The target is PII uridylyl-transferase from Pasteurellaceae, possibly just one domain of it.

Target sequence: MRFLNLDKTDQTEMELFALDRAGLLADVSAVFCELELNLCNAKITTIGEKAEDFFILTNKEDRALNEMERKALLERLLHILN

Starting nanobody, numbered sequentially along the chain: EVQLVESGGGLVQPGGSLRLSCAASGYTSPFDIMGWYRQAPGKGREFVAAIFLSGSTDYADSVKGRFTISRDNSKNTVYLQMNSLRAEDTAVYYCAAISYSGGLKQYWGQGTQVTVSS

This is the structural model for those sequences.
């Protein structure tokens, strides 16, 4: 997983690379709901057996996630991917 | 009501050390992440260090090897040991904490001044 264009203040761009499986997007969406993040846009792409998904997110104040907020999101996502 | 109170700031010479503390009140469970930001005059607030409930840590490149973050979950307190201080470390240091139960809500302290000057 990685974050793109970190100098933006209005939204956070995130790429997710994972082995595609049943329920992957549901689990990812549940993390977004748990953390009360807004999903502004998504591009869902599968290449072979791998998901290469792109998400545009804002926090509950409709701004980009700061460093600690991004670390929290990564921790929660890594938990569900492993 | 959650309150974060920083302490331990002050004036120190270059090469010196300080230890910052941040105690949380009004919240009985340990925070999922605690950390520090700093803001120098005329600059934006910048990330310094974070520590997860698991004990995992992360640091800004500018402080790696000089600063050490730790926490005492029984006291709901986070610490920042700052060694080999430099003039560019001069800033107001803010404690920050995240609880996942608050929907990624981030709490902030009022800040403590650290001044590194000869």
């Amino acid at each position: 997983m990685r974050f793109l264009n970190l100098d933006k203040t209005d939204q956070t761009e995130m790429e997710l690379f994972a082995l595609d499986r049943a329920g992957l997007l549901a689990d990812v969406s549940a993390v977004f709901c748990e953390l009360e993040l807004n999903l502004c846009n998504a591009k869902i792409t599968t290449i072979g057996e791998k998901a290469e998904d792109f998400f545009i997110l804002t926090n509950k104040e409709d701004r980009a996630l700061n460093e600690m907020e991004r670390k929290a999101l990564l921790e929660r996502l890594l938990h569900i991917l492993n | 009501e959650v309150q974060l109170v920083e302490s331990g700031g002050g004036l120190v010479q270059p090469g010196g050390s300080l230890r910052l503390s941040c105690a949380a009140s009004g919240y009985t469970s340990p925070f999922d992440i605690m950390g520090w930001y700093r803001q120098a005059p005329g600059k934006g607030r910048e990330f310094v260090a974070a520590i997860f409930l698991s004990g995992s840590t992360d640091y800004a490149d500018s402080v790696k090897g000089r600063f050490t973050i730790s926490r005492d979950n029984s006291k709901n307190t986070v610490y920042l040991q700052m060694n080999s201080l430099r003039a560019e470390d001069t800033a107001v240091y803010y404690c920050a904490a995240i609880s996942y139960s608050g929907g990624l809500k981030q709490y902030w302290g009022q800040g403590t001044q650290v001044t590194v000057s000869s």

Every structure and outcome here comes from computational prediction, with nothing measured in a lab.

The first design is A50M/I98M/G103D. The binder's Ala50 (CDR2) grazes target Met68 and Lys71, its Ile98 (CDR3) rests against Met68, Glu69 and Ala72, and its Gly103 (CDR3) brushes Glu34, Leu35, Glu36 and Lys60. The design is predicted to bind much worse, and has no reliable docked structure. Methionine may crowd position 50, or Asp103 may repel the target's glutamates, but the effects cannot be separated.

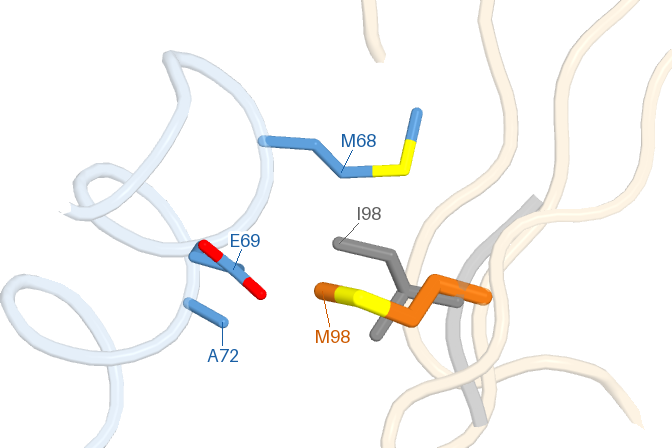
I98M beside target Met68, Glu69 and Ala72, with the old side chain gray, the new one orange and target residues blue. In every panel, a dashed line is a polar contact in that particular model; only those that persist from model to model count as bonds in the text.

A97N/Y100N/L104N changes CDR3. Ala97 only skims target Met68, Tyr100 contacts Ala72, Glu75 and Arg76 and hydrogen-bonds to Glu75, and Leu104 lies against Leu35 and Glu69. Predicted binding is reduced, and the binder's placement becomes uncertain. Small, polar asparagines probably cannot replace the nonpolar surface that tyrosine and leucine supply.

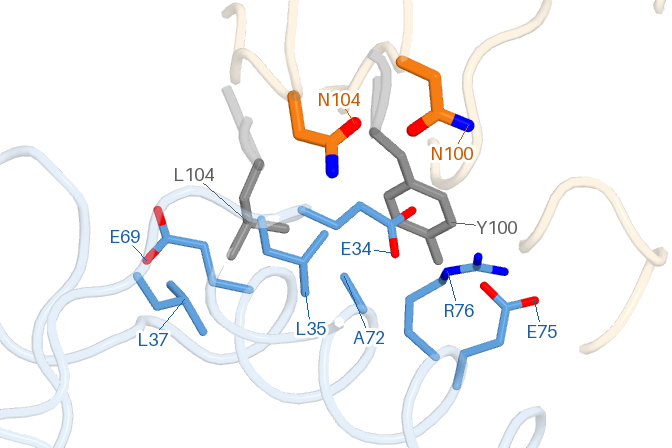
Y100N/L104N overlaid on the parent's pose, near target Leu35, Glu69, Glu75 and Arg76.

I98L/Y100R/L104I replaces the CDR3 residues that cover target Met68 and Glu69, Ala72 and Arg76, and Leu35, respectively. It scores far below the starting sequence and yields no trustworthy complex. Arg100 could put positive charge next to the target's Arg76, and swapping leucine and isoleucine changes shape even though size stays the same.

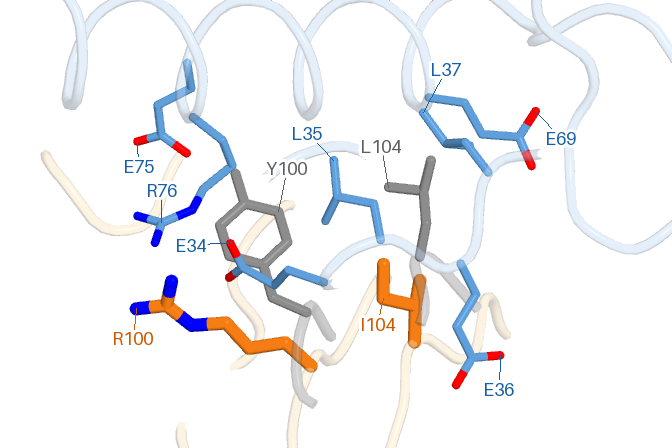
Y100R/L104I overlaid on the parent's pose, near target Leu35, Glu75 and Arg76.

In T57A/L104Y, Thr57 of CDR2 has no consistent target contact, while Leu104 touches the target's Leu35 and Glu69. This pair is expected to enhance affinity, and it becomes the parent sequence. Tyr104 now lies against Leu35 and Glu36, and the binder's Gln106 moves its hydrogen bond from target Asn66 to Glu69. Since Ala57 makes no steady contact either, the tyrosine is the likelier contributor, though neither substitution is tested alone.

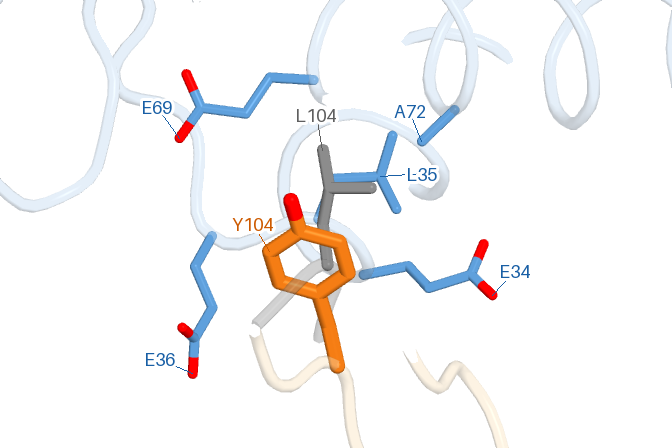
L104Y near target Leu35, Glu36 and Glu69, with the old binder overlaid on the new pose.

A96M lengthens a CDR3 side chain that sits against target Met68. Predicted binding is sharply reduced, with no dependable binding mode. The likely explanation is crowding: the target's methionine already occupies this space, and alanine leaves room for it.

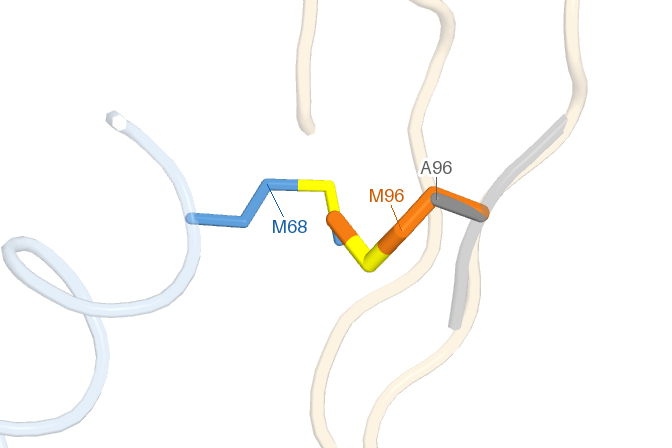
A96M overlaid on the parent's pose, beside target Met68.

Next comes I98D/Y100T. In the parent sequence, Ile98 contacts target Met68, while Tyr100 covers Leu35, Ala72 and Arg76 and hydrogen-bonds to Glu75. The design is predicted to bind worse, and its position on the target is unresolved. Aspartate would bring negative charge to a nonpolar contact near Glu69, and threonine has much less reach than tyrosine.

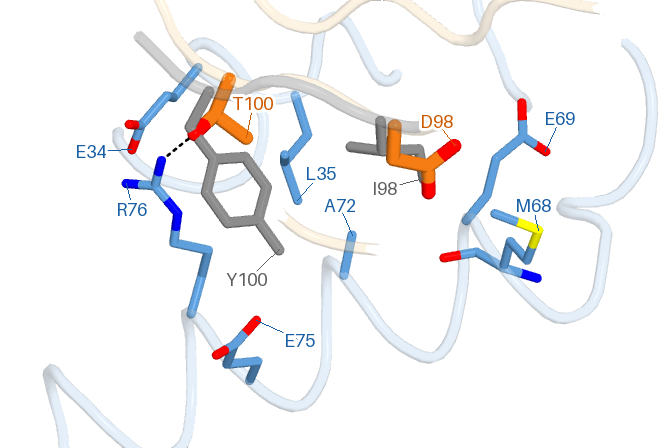
I98D/Y100T near target Leu35, Met68, Glu69, Glu75 and Arg76.

Y100I replaces that same tyrosine on its own, removing the ring that spans target Leu35, Ala72 and Arg76 and the hydrogen bond to Glu75. Predicted binding is essentially unchanged, so the parent sequence stays. Ile100 touches Glu34, Leu35 and Arg76, suggesting that a branched hydrocarbon can do this job without the hydrogen bond.

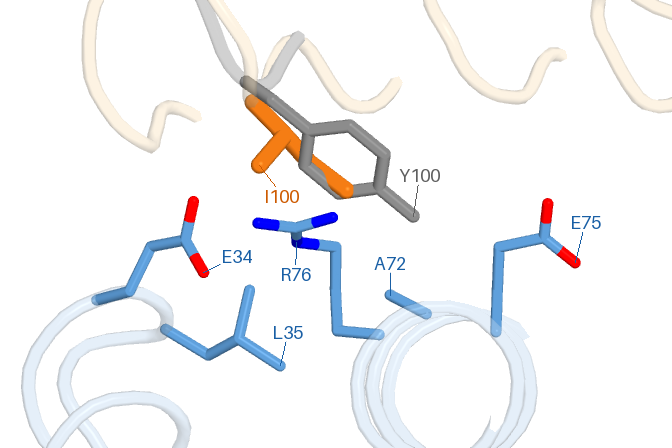
Y100I among target Glu34, Leu35, Ala72, Glu75 and Arg76.

A50F/F52Y enlarges two CDR2 residues. Ala50 lies against target Lys71, and Phe52 against Lys71 and Glu75. It scores well below the parent sequence, and no convincing complex forms. A new ring at 50 and an added hydroxyl at 52 may be more than the face of the target helix can accommodate.

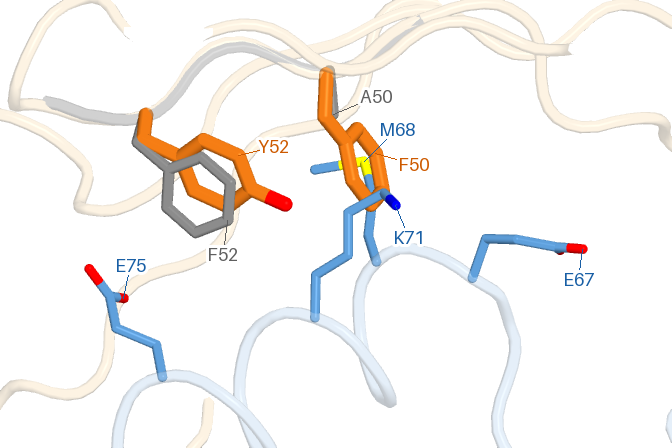
A50F/F52Y overlaid on the parent's pose, near target Met68, Lys71 and Glu75.

I33V trims one carbon from a CDR1 residue that touches target Met68, Lys71 and Ala72. The substitution is expected to reduce affinity greatly, and the docking becomes unreliable. It may leave a gap in the packing, although the contacts do not explain so large an effect.

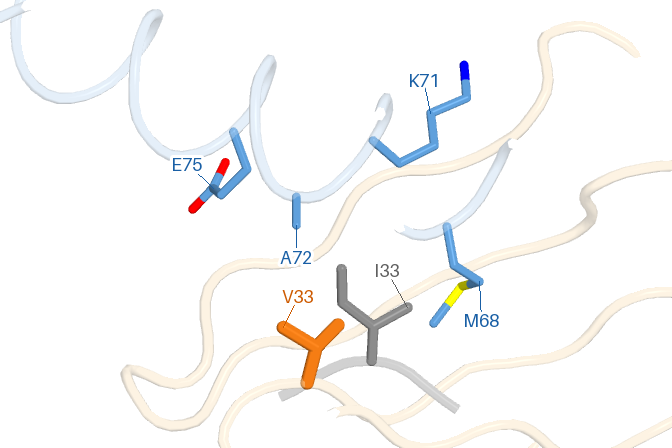
I33V beside target Met68, Lys71 and Ala72.

I33V/F52A/Y104V makes that trim again while also shrinking Phe52, which contacts target Lys71 and Glu75, and Tyr104, which contacts Leu35 and Glu36. Predicted binding is improved, and all three substitutions enter the parent sequence. The smaller residues keep those partners, with Val33 still on Met68, Lys71 and Ala72. The backbone of Val104 now hydrogen-bonds to target Glu36 and Lys60, and in CDR2, Ser54 bonds to Glu75 and the Ser56 backbone to Lys71. Framework Tyr37 shifts its hydrogen bonding to the target's Glu67, letting go of Asn66.

Removing bulk in several places may let the binder settle closer, within reach of new polar partners. Given how I33V fares alone, its effect evidently depends on the substitutions that accompany it.

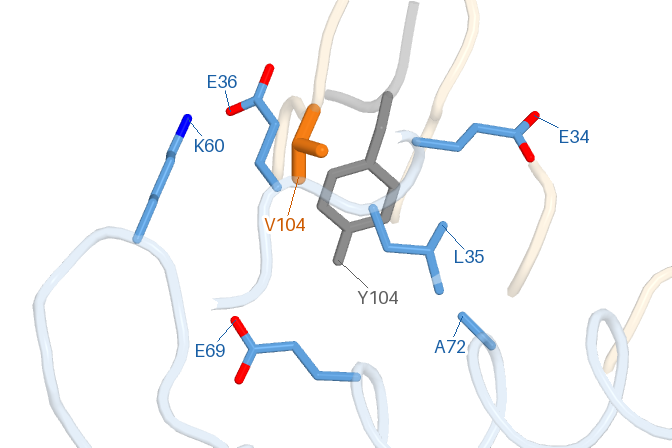
Y104V near target Leu35, Glu36 and Lys60.

S54E/A96V alters the CDR2 serine that hydrogen-bonds to target Glu75 and the CDR3 alanine now in light contact with Met68. The design is predicted to bind far worse and cannot be placed with confidence. Glu54 would trade a hydrogen-bond donor for a negative charge facing Glu75, while valine may crowd Met68.

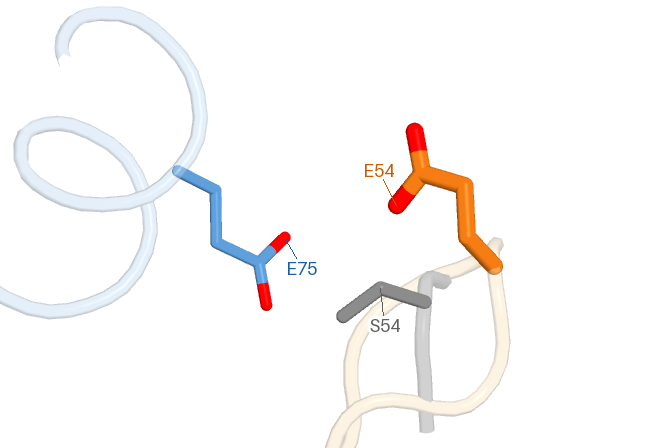
S54E beside target Glu75.

D32S/G35F/I98L involves two CDR1 residues: Asp32, which forms a salt bridge with target Arg76, and Gly35, which just reaches Met68. Ile98 contacts Met68 and Glu69. Predicted binding falls steeply, leaving no credible arrangement of the two chains. Serine cannot keep the charge pair, and a phenylalanine ring may intrude on the space Met68 needs. The leucine's share is unknown.

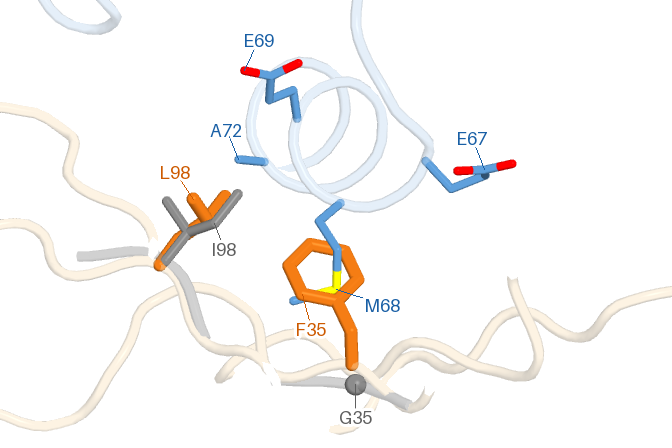
G35F/I98L overlaid on the parent's pose, near target Glu67, Met68 and Glu69.

G35R puts a long, charged side chain on the same glycine at the edge of target Met68. It scores below the parent sequence. The binder adopts a different pose, in which Arg35 forms a salt bridge with the target's Glu13 and leans on its Phe54. Arginine probably does not fit the original interface, and the new contacts do not appear to compensate.

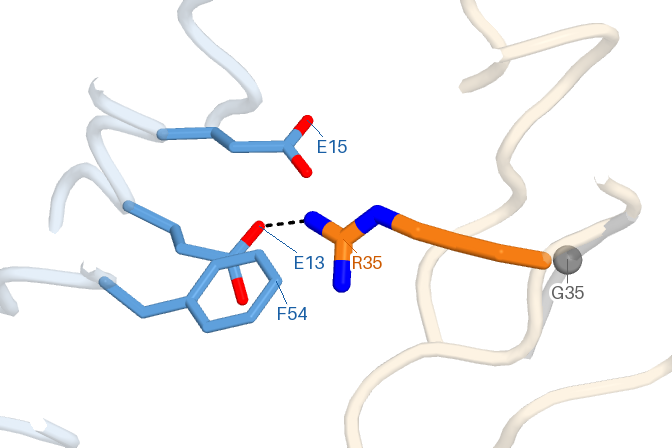
G35R near target Glu13, Glu15 and Phe54, with the old binder overlaid on the new pose.

Y100I is now tried in the current parent sequence, where Tyr100 touches target Leu35 and Ala72 and no longer hydrogen-bonds to Glu75. Here it is predicted to bind better, and it is carried forward. Ile100 contacts Glu34, Leu35 and Arg76, as it did before, although the binder's Gln106 loses its hydrogen bond to Glu69. The tyrosine seems to contribute less in this background, which could explain why a once neutral substitution now helps.

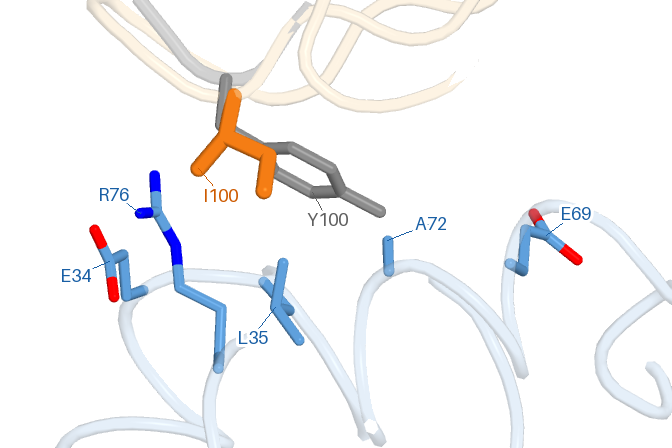
Y100I among target Glu34, Leu35, Ala72 and Arg76.

G103L adds a side chain to a CDR3 glycine that only brushes target Glu36. Predicted binding is reduced. Leu103 makes no more contact than glycine did, while the backbone hydrogen bond from Val104 to Glu36 disappears, as does the contact between the binder's Ala52 and target Lys71. Glycine may permit a loop shape that lines up the neighboring backbone with the target.

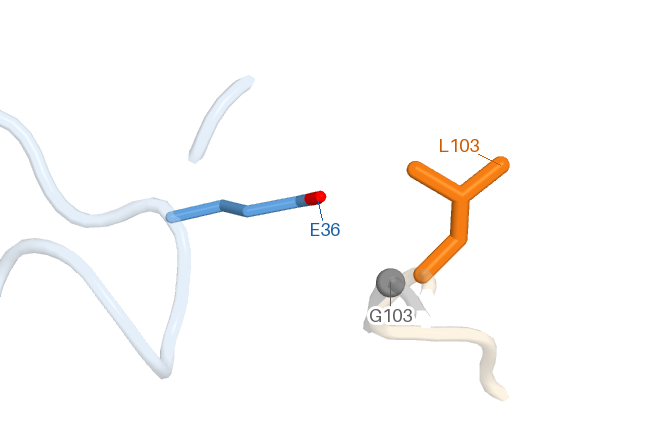
G103L beside target Glu36.

In A57E/I100F/Q106F, Ala57 grazes target Lys71, Ile100 lies against Glu34, Leu35 and Arg76, and Gln106 of CDR3 hydrogen-bonds to Asn66. The combination is expected to reduce affinity substantially. Glu57 gains no salt bridge with Lys71, Phe100 exchanges Glu34 for Ala72, and Phe106 rests on Asn66 and Met68 without the hydrogen bond. The lost polar contact and the bulkier rings are both plausible causes.

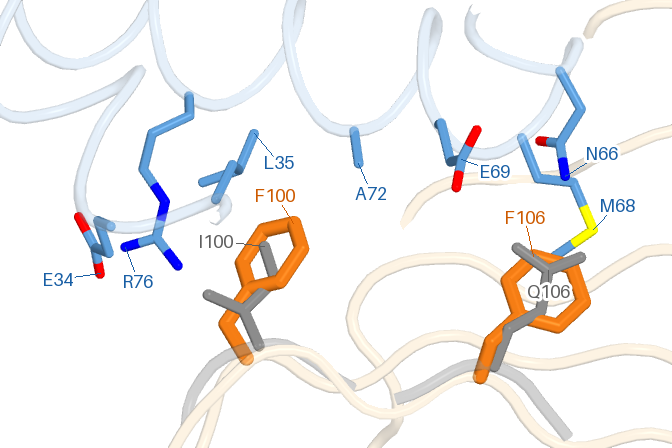
I100F/Q106F near target Leu35, Asn66, Met68, Ala72 and Arg76.

G35I/D58T changes the glycine bordering target Met68 and a CDR2 aspartate that lies along Lys71 and forms a salt bridge with it. It scores far below the parent sequence, with no well-defined docking. Threonine gives up the charge pair, and isoleucine again adds bulk where there seems to be little room.

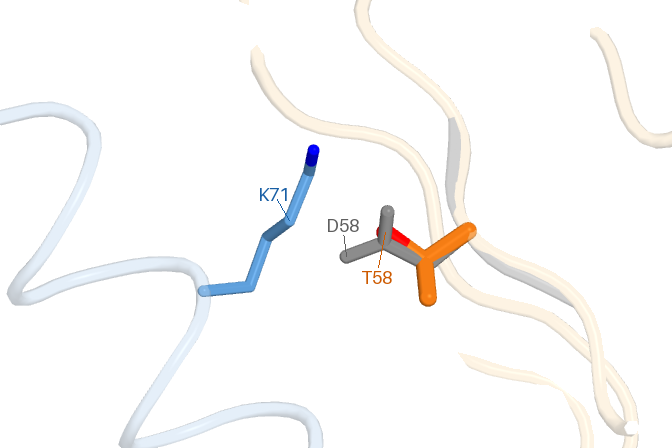
D58T overlaid on the parent's pose, beside target Lys71.

G35W/A96I enlarges two small residues around target Met68, which Gly35 skims and Ala96 contacts directly. Predicted binding is greatly reduced, and the model finds no reliable fit. Together, tryptophan and isoleucine probably fill the hollow that receives the methionine.

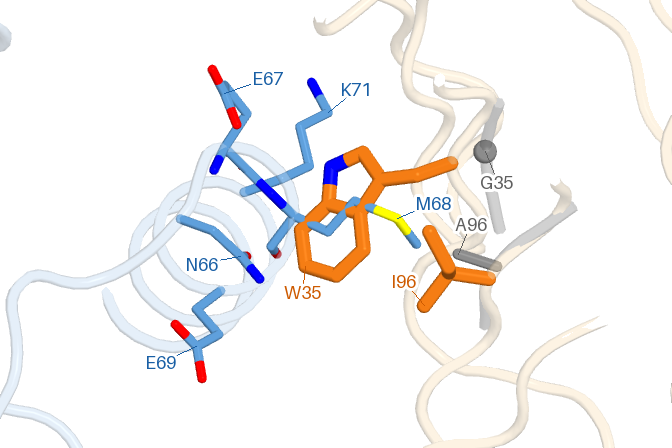
G35W/A96I overlaid on the parent's pose, near target Asn66, Glu67 and Met68.

I100G/Q106E removes the side chain touching target Glu34, Leu35 and Arg76, and puts a charge on the residue that hydrogen-bonds to Asn66. The design is predicted to bind worse. Gly100 keeps only faint contact with Glu34 and Arg76, and Glu106 lies against the target's Glu69. Lost packing and repulsion between like charges probably both contribute.

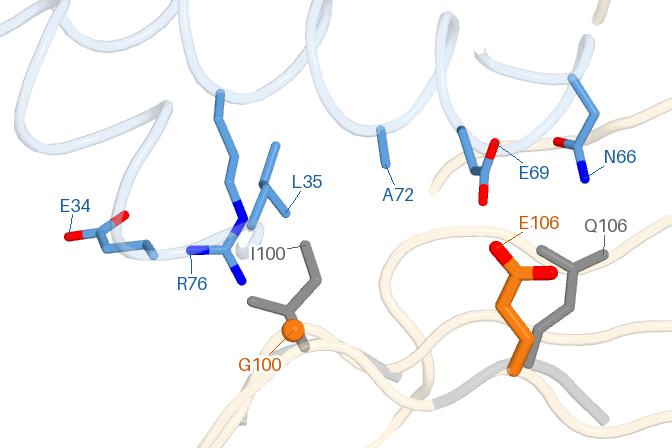
I100G/Q106E near target Glu34, Leu35, Asn66, Glu69 and Arg76.

The best design overall carries I33V/F52A/T57A/Y100I/L104V. It is predicted to bind far better than the starting nanobody, though its modelled interface is only moderately confident.

Final sequence: EVQLVESGGGLVQPGGSLRLSCAASGYTSPFDVMGWYRQAPGKGREFVAAIALSGSADYADSVKGRFTISRDNSKNTVYLQMNSLRAEDTAVYYCAAISISGGVKQYWGQGTQVTVSS

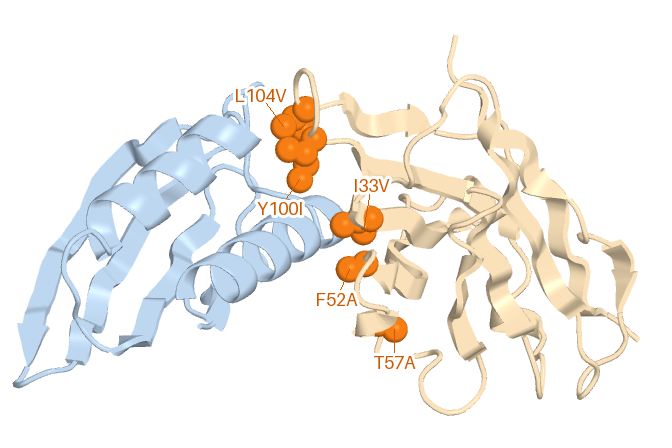
The final complex, with the target pale blue, the binder pale orange and side chains that differ from the start as orange spheres.

Against this target, the predictions favor compact nonpolar side chains with well-placed polar partners around them. Target Met68 is central, held by the binder's Val33, Tyr37, Ala96 and Ile98, with Gly35 leaving it room. Target Leu35 suits the branched side chains of Ile100 and Val104. Alanine suffices at binder position 52, and valine works at 33 when it arrives with the smaller residues at 52 and 104.

The favored polar contacts pair binder Asp32 with target Arg76, Asp58 and Ser56 with Lys71, Ser54 with Glu75, Tyr37 with Glu67, and Gln106 with Asn66. Glycine at binder position 103 appears to help the Val104 backbone bond to Glu36, alongside its bond to Lys60.

The predictions argue against added bulk at binder positions 35, 96 and 103. Less certainly, because these substitutions came in combinations, they also disfavor enlarging position 50, replacing Ile98, removing either salt bridge, putting glycine or a small polar residue at 100, and placing acidic side chains near the target's glutamates.